Designing a minibinder against a TIGR03067 domain

Our target is a TIGR03067 domain-containing protein from Planctomycetota.

Here is its sequence: MRALLILSMLAVVVPDREDQTPKEKAKPIQQQILCDWQLVQSVRGGRPDHQKDAMDAVLTFTAGEIQITENGKRQDRDDAVYTLDLTKKPVAIDITPKRGNERKIEGILKLEGDQLTICFTLDGPRPTEFTTRGEKVIALMQLRRIKK

And here is our starting minibinder: MNIRRVIRSIFREIDELIRELERRGQDFYFLQMMVELLYDDLIDEIREFFRRRGGGGLDDLFDFDDDDDDDDEDEELVRSMRSYLSLFRRLILN

Here is the predicted structure of the unmutated complex.
């Protein structure tokens, strides 16, 4: 008689785990950056760019490429390729012009919701912090996601 | 040392480097942004140098009253400007 009690109640429970509509799964950062980004501020040597308001720049990230629209105009010579190294903390980004220039731009990147921060150098070692701290060759860009 | 002549000479070299960058068609956005920020910083440093001496800022660069005083502030400015020139060379010429 004891075997009968076991388990009719257990068999009626349908597990819900196979029906997962993924809700709020954090995309990897390399997918999250694939949109248009409005330049909000650029900083060098601890100073804000005094001419920021005279420049309207949008950075468009695609898989492996960055395109620049400046004051509503896009020029092919501004196109870049990029790579991310997610094994580094902060996340490392390398940017290289698509045309004619061999200079690799070494930077770090962080994404905080709709804010993307890129800190990079054109000369010397990759930055380790999101600060320019009196370094003339380190720039910091603050970008806001453009939502469609 | 005639500080005004030295300043103009170094600016001529920097301007030639910027023209070379443009001539090569290598004014890539991130490089151009850095070059412009550096140039503005240098201009501000020179403007402040002349302002501290009781002048009208950058307009004093074209004053031909030749005071050949060699003081520590003059040498410090020249050293800073040559540091900028070196940086422009590294950024533009690789």
């Amino acid at each position: 008689m004891r075997a009968l009690l076991i388990l009719s109640m257990l068999a009626v429970v349908v597990p819900d785990r196979e029906d997962q509509t993924p809700k709020e799964k954090a995309k990897p950062i390399q997918q999250q950056i694939l949109c248009d980004w409005q330049l909000v501020q650029s900083v060098r040597g601890g100073r804000p760019d005094h001419q920021k308001d005279a420049m309207d720049a949008v950075l468009t990230f695609t898989a492996g490429e960055i395109q620049i629209t400046e004051n509503g105009k896009r020029q092919d010579r501004d196109d870049a390729v990029y790579t991310l190294d997610l094994t580094k903390k902060p996340v490392a980004i390398d940017i290289t012009p698509k045309r004619g220039n061999e200079r690799k731009i070494e930077g770090i990147l962080k994404l905080e919701g709709d804010q993307l921060t890129i800190c990079f150098t054109l000369d010397g070692p990759r930055p380790t912090e999101f600060t320019t701290r009196g370094e003339k060759v380190i720039a910091l860009m603050q970008l806001r996601r453009i939502k469609k | 040392m005639n500080i005004r002549r030295v300043i103009r000479s170094i600016f001529r070299e920097i301007d030639e480097l910027i023209r070379e960058l443009e001539r090569r068609g290598q004014d890539f956005y991130f490089l151009q942004m850095m070059v412009e920020l550096l140039y503005d910083d240098l201009i501000d440093e020179i403007r402040e140098f002349f302002r501290r001496r009781g002048g009208g800022g950058l307009d004093d660069l074209f004053d031909f009253d030749d005071d050949d005083d060699d003081d520590d502030e003059d040498e410090e400015l020249v050293r800073s400007m040559r540091s900028y020139l070196s940086l422009f060379r590294r950024l533009i010429l690789n």

All the structures and outcomes I describe are predictions rather than measurements, and real binding may differ.

We begin with p.Asp63Gly/p.Ser83Glu in the binder. Predicted binding is unchanged relative to the starting design. Position 63, in a loop, makes no lasting contact with either side chain, and Glu83 on helix 3 only grazes the target's Lys136. The starting design remains our template, the best design so far, on which each new variant is built.

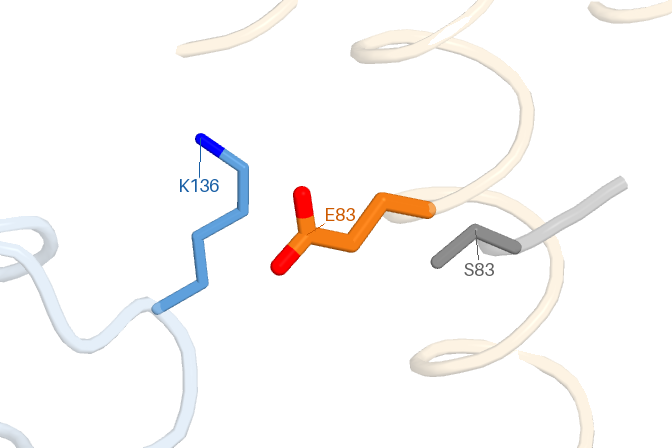
Here is p.Ser83Glu beside target Lys136, with the old side chain in gray, the new one in orange and target residues in blue. Throughout, dashed lines are the polar contacts of just the one model drawn; the discussion ignores those that don't recur across predictions.

For the p.Tyr29Phe/p.Asp41Asn variant, we'd expect stronger binding than the template's. On helix 2, Tyr29 lies against target Ala57, Ile68, Glu70 and Asp78. Phe29 keeps the backbone hydrogen bond to Asp78 and also reaches target Leu59 and Met141, so losing the hydroxyl may suit this largely hydrophobic pocket. Further along the helix, Asn41 gives up the aspartate's salt bridges to target Arg44 and Arg47, while binder Asp44 picks one up with Arg44. We can't divide the credit, and both mutations go forward.

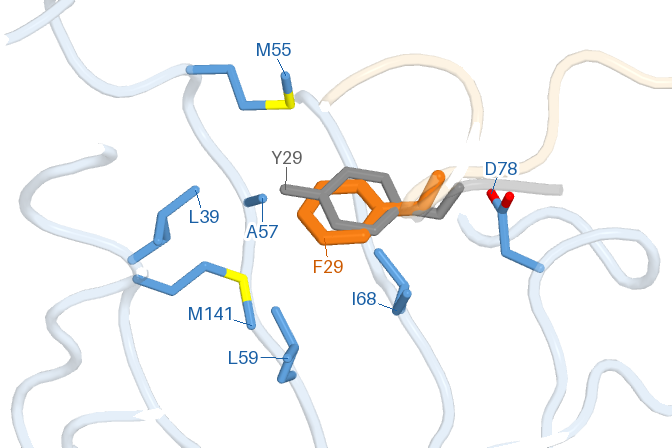
We see p.Tyr29Phe among target Ala57, Leu59, Ile68, Asp78 and Met141.

Under p.Phe28His/p.Ser83Glu, predicted affinity goes up. In the loop before helix 2, Phe28 touches target Pro97 and Ile105, whereas the smaller, more polar histidine keeps only Pro97. Position 83 still just brushes target Lys136. Since Glu83 came with no gain earlier, I suspect His28, but the background differs and the contacts don't explain the improvement. This becomes the template.

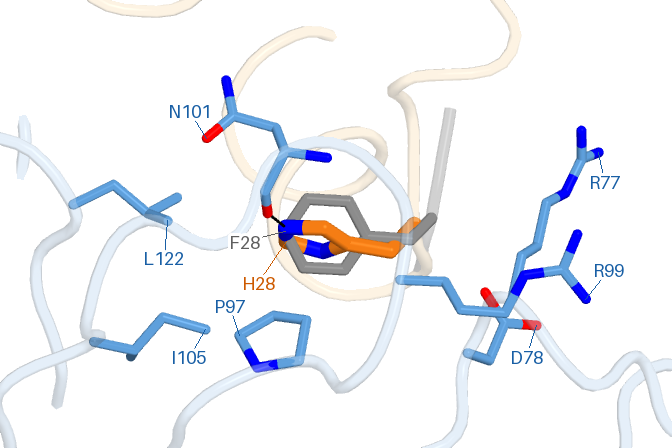
This is p.Phe28His, with target residues including Asp78, Pro97 and Ile105.

The p.Phe29His/p.Asp40Ala variant is expected to bind far less avidly than the template. It can't be placed reliably on the target, so we reason from the old contacts. Histidine puts a polar ring where Phe29 meets target Leu59, Ile68 and Met141, and alanine cannot make Asp40's salt bridge to target Arg44. Either could be costly, and we keep neither.

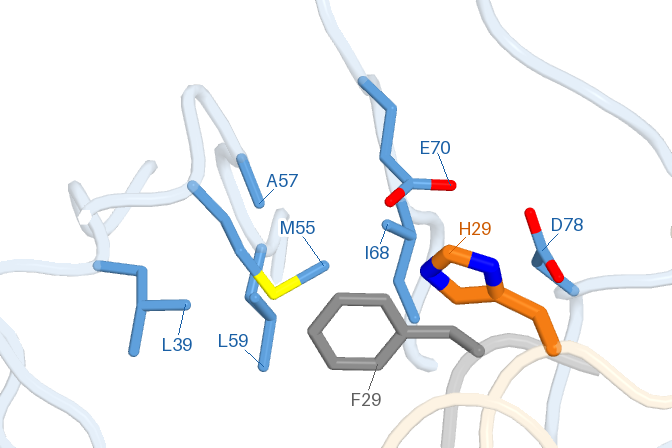
Here p.Phe29His is laid onto the template's pose, near target Leu59, Ile68, Glu70 and Asp78.

Binding with p.Phe30Pro/p.Asp44Thr is predicted to worsen sharply, and no convincing complex emerges. In the template, Phe30 nestles among target Ile68, Ile95, Ile105 and Phe120, while Asp44 contacts target Arg47 and hydrogen-bonds to His50. Proline removes the aromatic ring and constrains the backbone near the start of helix 2; threonine removes a negative charge beside arginines. Both are plausible causes, and the template stands.

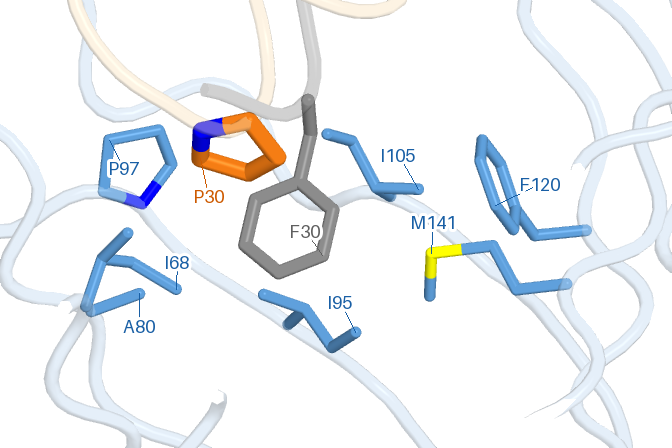
Around p.Phe30Pro we see target Ile68, Ile95, Ile105 and Phe120.

The p.Met34Phe/p.Tyr84Arg variant is one to drop, with weaker predicted binding. Flexible Met34 on helix 2 fits against target Phe120, Leu122, Val137, Ile138 and Ala139. The rigid phenylalanine keeps Leu122 and Val137 and adds Thr121, but loses the others. On helix 3, Tyr84 rests against target Lys136, where arginine brings two positive charges together. Poorer fit and repulsion may both contribute.

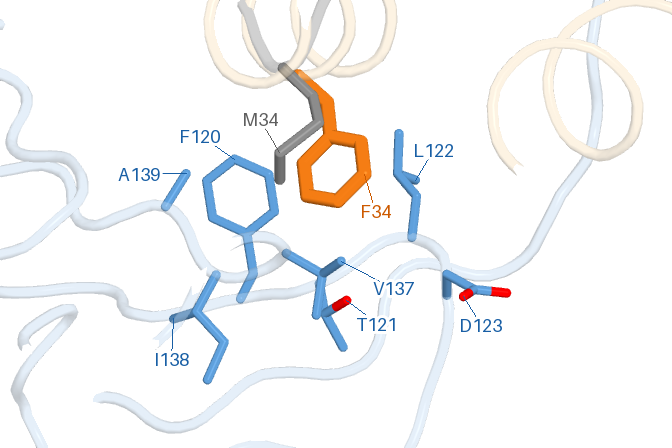
This view shows p.Met34Phe with target Phe120, Thr121, Leu122 and Val137.

Next is p.Gly25Thr/p.Phe29Lys, and the computed call is greatly weakened binding. Gly25 is a loop residue with no regular target partner, though threonine might restrict its turn. Lysine at 29 would bring a charge into the hydrophobic pocket, which seems the likelier trouble, even with target Glu70 and Asp78 nearby. There is no dependable bound structure to check, and we stay with the template.

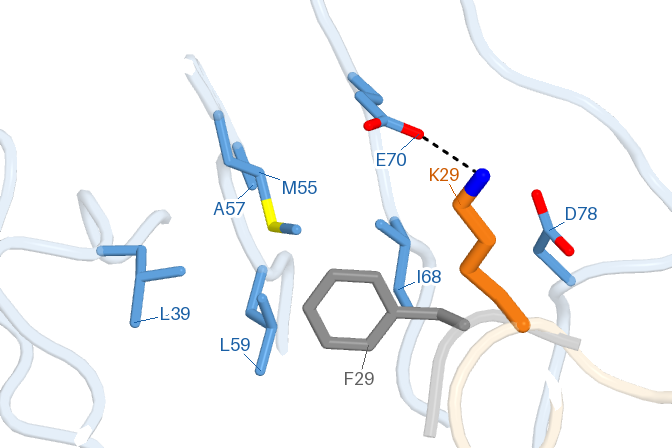
Here is p.Phe29Lys among target Leu59, Ile68, Glu70 and Asp78.

For p.Glu45Leu/p.Asn94Asp, we'd expect much weaker binding than the template's. Position 45 on helix 2 has no stable contact before or after, and the terminal residue loses only a light touch on target Asn101 and Arg103. Yet the binder shifts: its Asp27 loses a salt bridge to target Arg77, and its Phe30 leaves target Ile68. The local contacts don't tell us why. Both mutations are set aside.

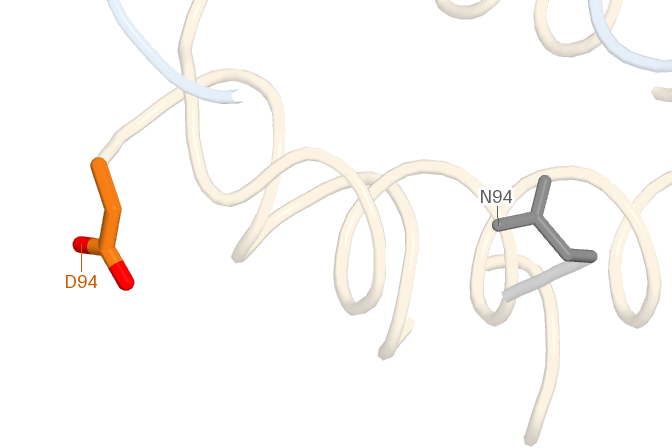
For p.Asn94Asp, the old binder is laid onto the new pose, with no target residue near enough to draw.

Under p.Gln32Asn/p.Glu83Leu, modelled affinity holds steady. Shortening Gln32 on helix 2 removes glancing contacts with target Glu70 and Arg77, while Leu83 settles more closely against target Lys136 than glutamate does. These peripheral positions look tolerant, although opposing effects could cancel. The template stays as it is.

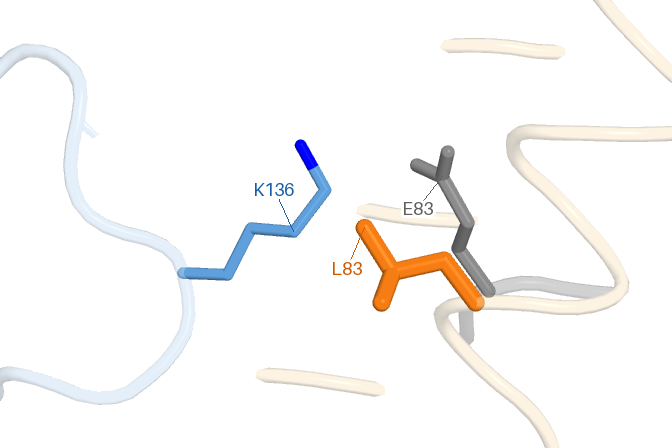
We see p.Glu83Leu next to target Lys136.

The p.Asp40Gln/p.Leu87Ile variant is predicted to bind more avidly than the template. Asp40 forms a salt bridge with target Arg44, but also sits near the negative target Asp53. Neutral glutamine still leans on Arg44, presumably without that repulsion. On helix 3, Ile87 keeps leucine's contacts with target Lys136 and Val137 and adds Asp123. Meanwhile, binder Asn41 gains a hydrogen bond to the backbone of target Lys136, and binder Asp44 regains its salt bridge to target Arg44. The pair enters the template together.

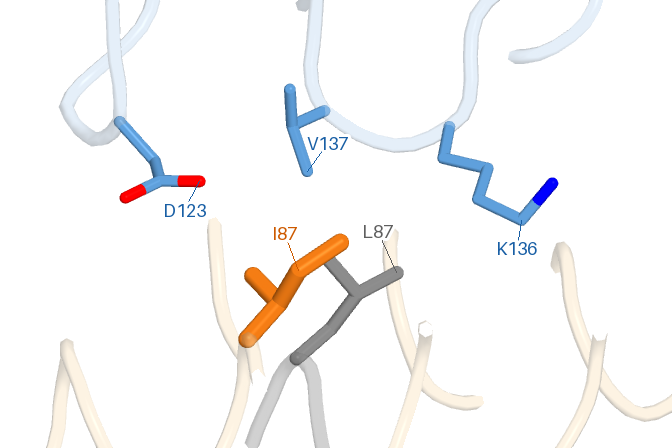
This is p.Leu87Ile beside target Asp123, Lys136 and Val137.

With p.Gln26Asn/p.Phe30Ile, predicted binding worsens greatly. Loop position 26 has no persistent contact either way. Ile30 keeps target Ile68 but trades Ile95, Ile105 and Phe120 for Met55 and Asp78, and the whole binder sits differently. I infer that hydrophobicity alone is not enough here, and that the site prefers a broad, flat ring. Neither mutation is kept.

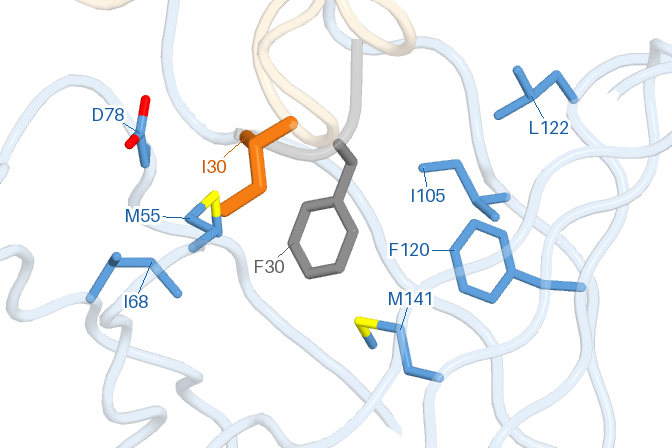
Here p.Phe30Ile appears with target Met55, Ile68, Asp78, Ile105 and Phe120.

The p.Asp27Gln/p.Leu91Pro variant is a discard, expected to bind far worse. In the loop, Gln27 only skims target Arg77, where aspartate makes a salt bridge. Near the end of helix 3, Pro91 gives up leucine's packing against target Leu122 for faint contacts with Asn101 and Arg103. Proline may also distort the helix, which would fit binder Ile87 losing touch with target Asp123.

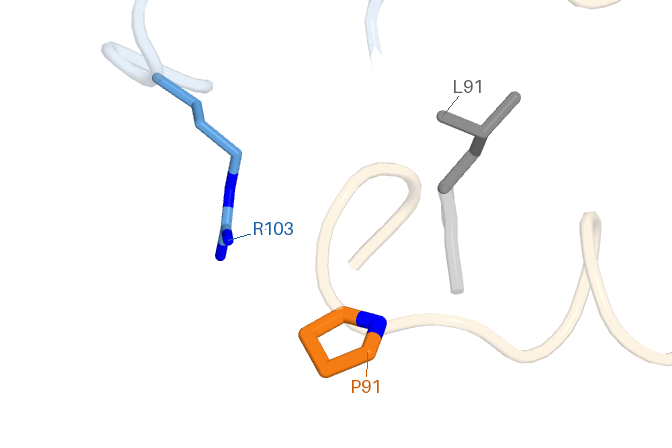
We see p.Leu91Pro near target Arg103, with the old binder laid onto the new pose.

For p.Phe29Arg/p.Phe30Ile, the prediction is severely weakened binding, with no trustworthy placement on the target. Both rings leave their hydrophobic sites around target Ile68, one replaced by a charged side chain and the other by a smaller, branched one. That agrees with the earlier variants lacking either ring, and the template is unchanged.

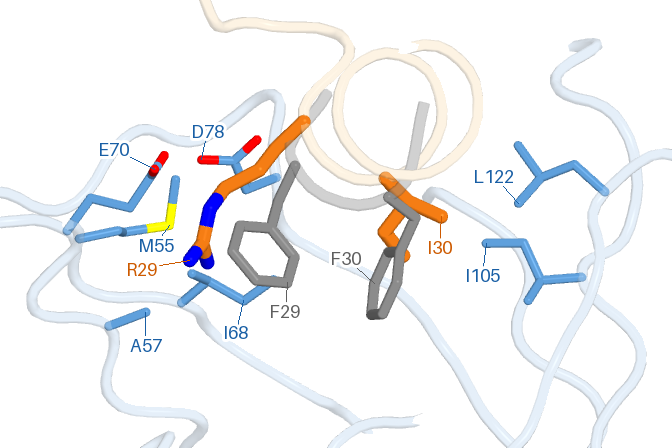
Here p.Phe29Arg/p.Phe30Ile is laid onto the template's pose, near target Ala57, Ile68, Asp78 and Ile105.

For p.Leu37Met/p.Ser80Thr, we'd expect binding far weaker than the template's. Leu37 on helix 2 sits against target Arg44, Val137 and Ala139, while Ser80 on helix 3 hardly reaches target Lys136. Leucine's branched shape may matter, but without a credible complex, so large an effect from such mild mutations stays unexplained. We keep the template.

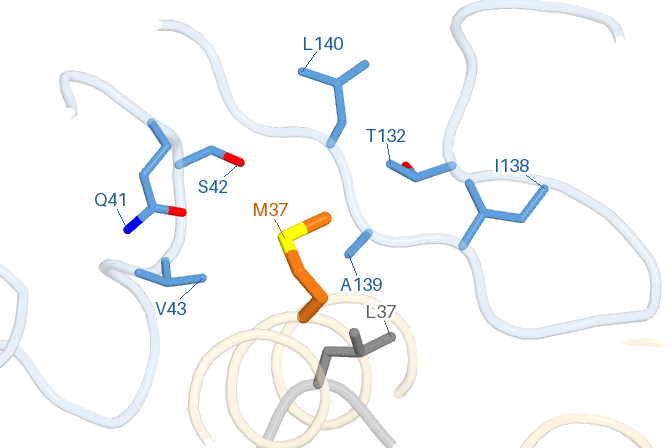
This view shows p.Leu37Met with target Ser42, Val43, Ile138 and Ala139.

Under p.Gln40Leu/p.Ile87Leu, computed affinity goes down. Leu40 lies against target Arg44 as glutamine does, but its side chain cannot hydrogen-bond. Restoring Leu87 loses the contact with target Asp123, and binder Asn41 loses its bond to the backbone of target Lys136. This partial reversal hints that isoleucine fits better at 87, though position 40 changes too. Neither mutation goes forward.

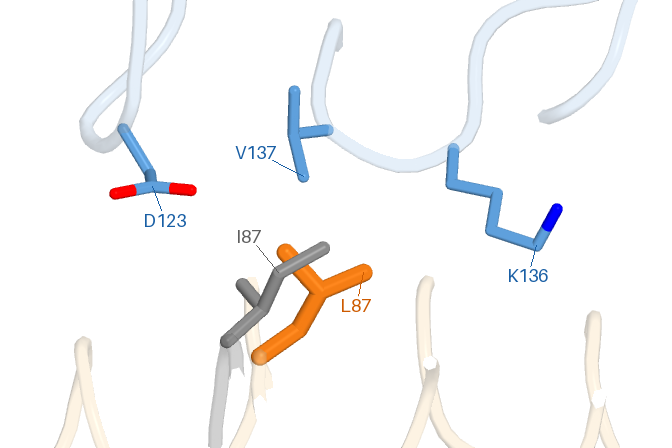
Here is p.Ile87Leu beside target Asp123, Lys136 and Val137.

Our best design, then, carries p.Phe28His/p.Tyr29Phe/p.Asp40Gln/p.Asp41Asn/p.Ser83Glu/p.Leu87Ile. It is predicted to bind far better than the starting design, with a confidently modelled interface.

Its sequence is: MNIRRVIRSIFREIDELIRELERRGQDHFFLQMMVELLYQNLIDEIREFFRRRGGGGLDDLFDFDDDDDDDDEDEELVRSMREYLSIFRRLILN

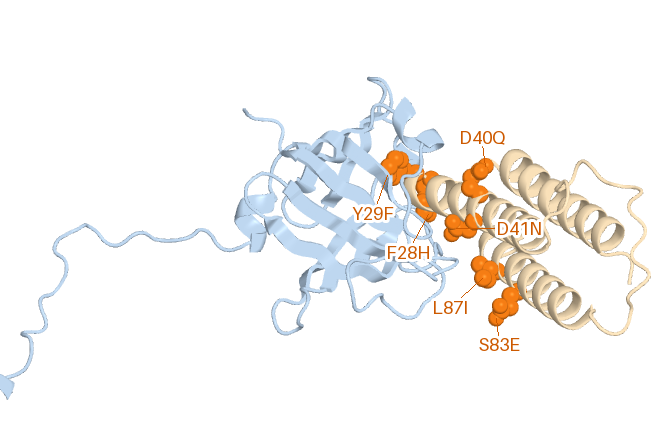
The whole final complex shows the target in pale blue, the binder in pale orange and the side chains that differ from the start as orange spheres.

So what does this target want? Because the mutations come in pairs, the preferences at single positions are inferences. The predictions favor a hydrophobic face on binder helix 2: Phe29 against target Leu59, Ile68 and Met141, Phe30 against target Ile95, Ile105 and Phe120, then flexible Met34 and branched Leu37 near target Val137. On helix 3, they favor aliphatic Ile87 and Leu91 against target Val137 and Leu122, respectively, and Tyr84 along target Lys136.

Around that core, they favor acidic binder residues at 27 and 44, facing the target's arginines, and polar His28, Gln40 and Asn41. Binder Arg90 pairs with target Asp123, though no variant tests it. They disfavor histidine or a positive charge at binder position 29, losing the ring at 30, a bulky ring at 34, a positive charge beside target Lys136, and proline in the contacting helices.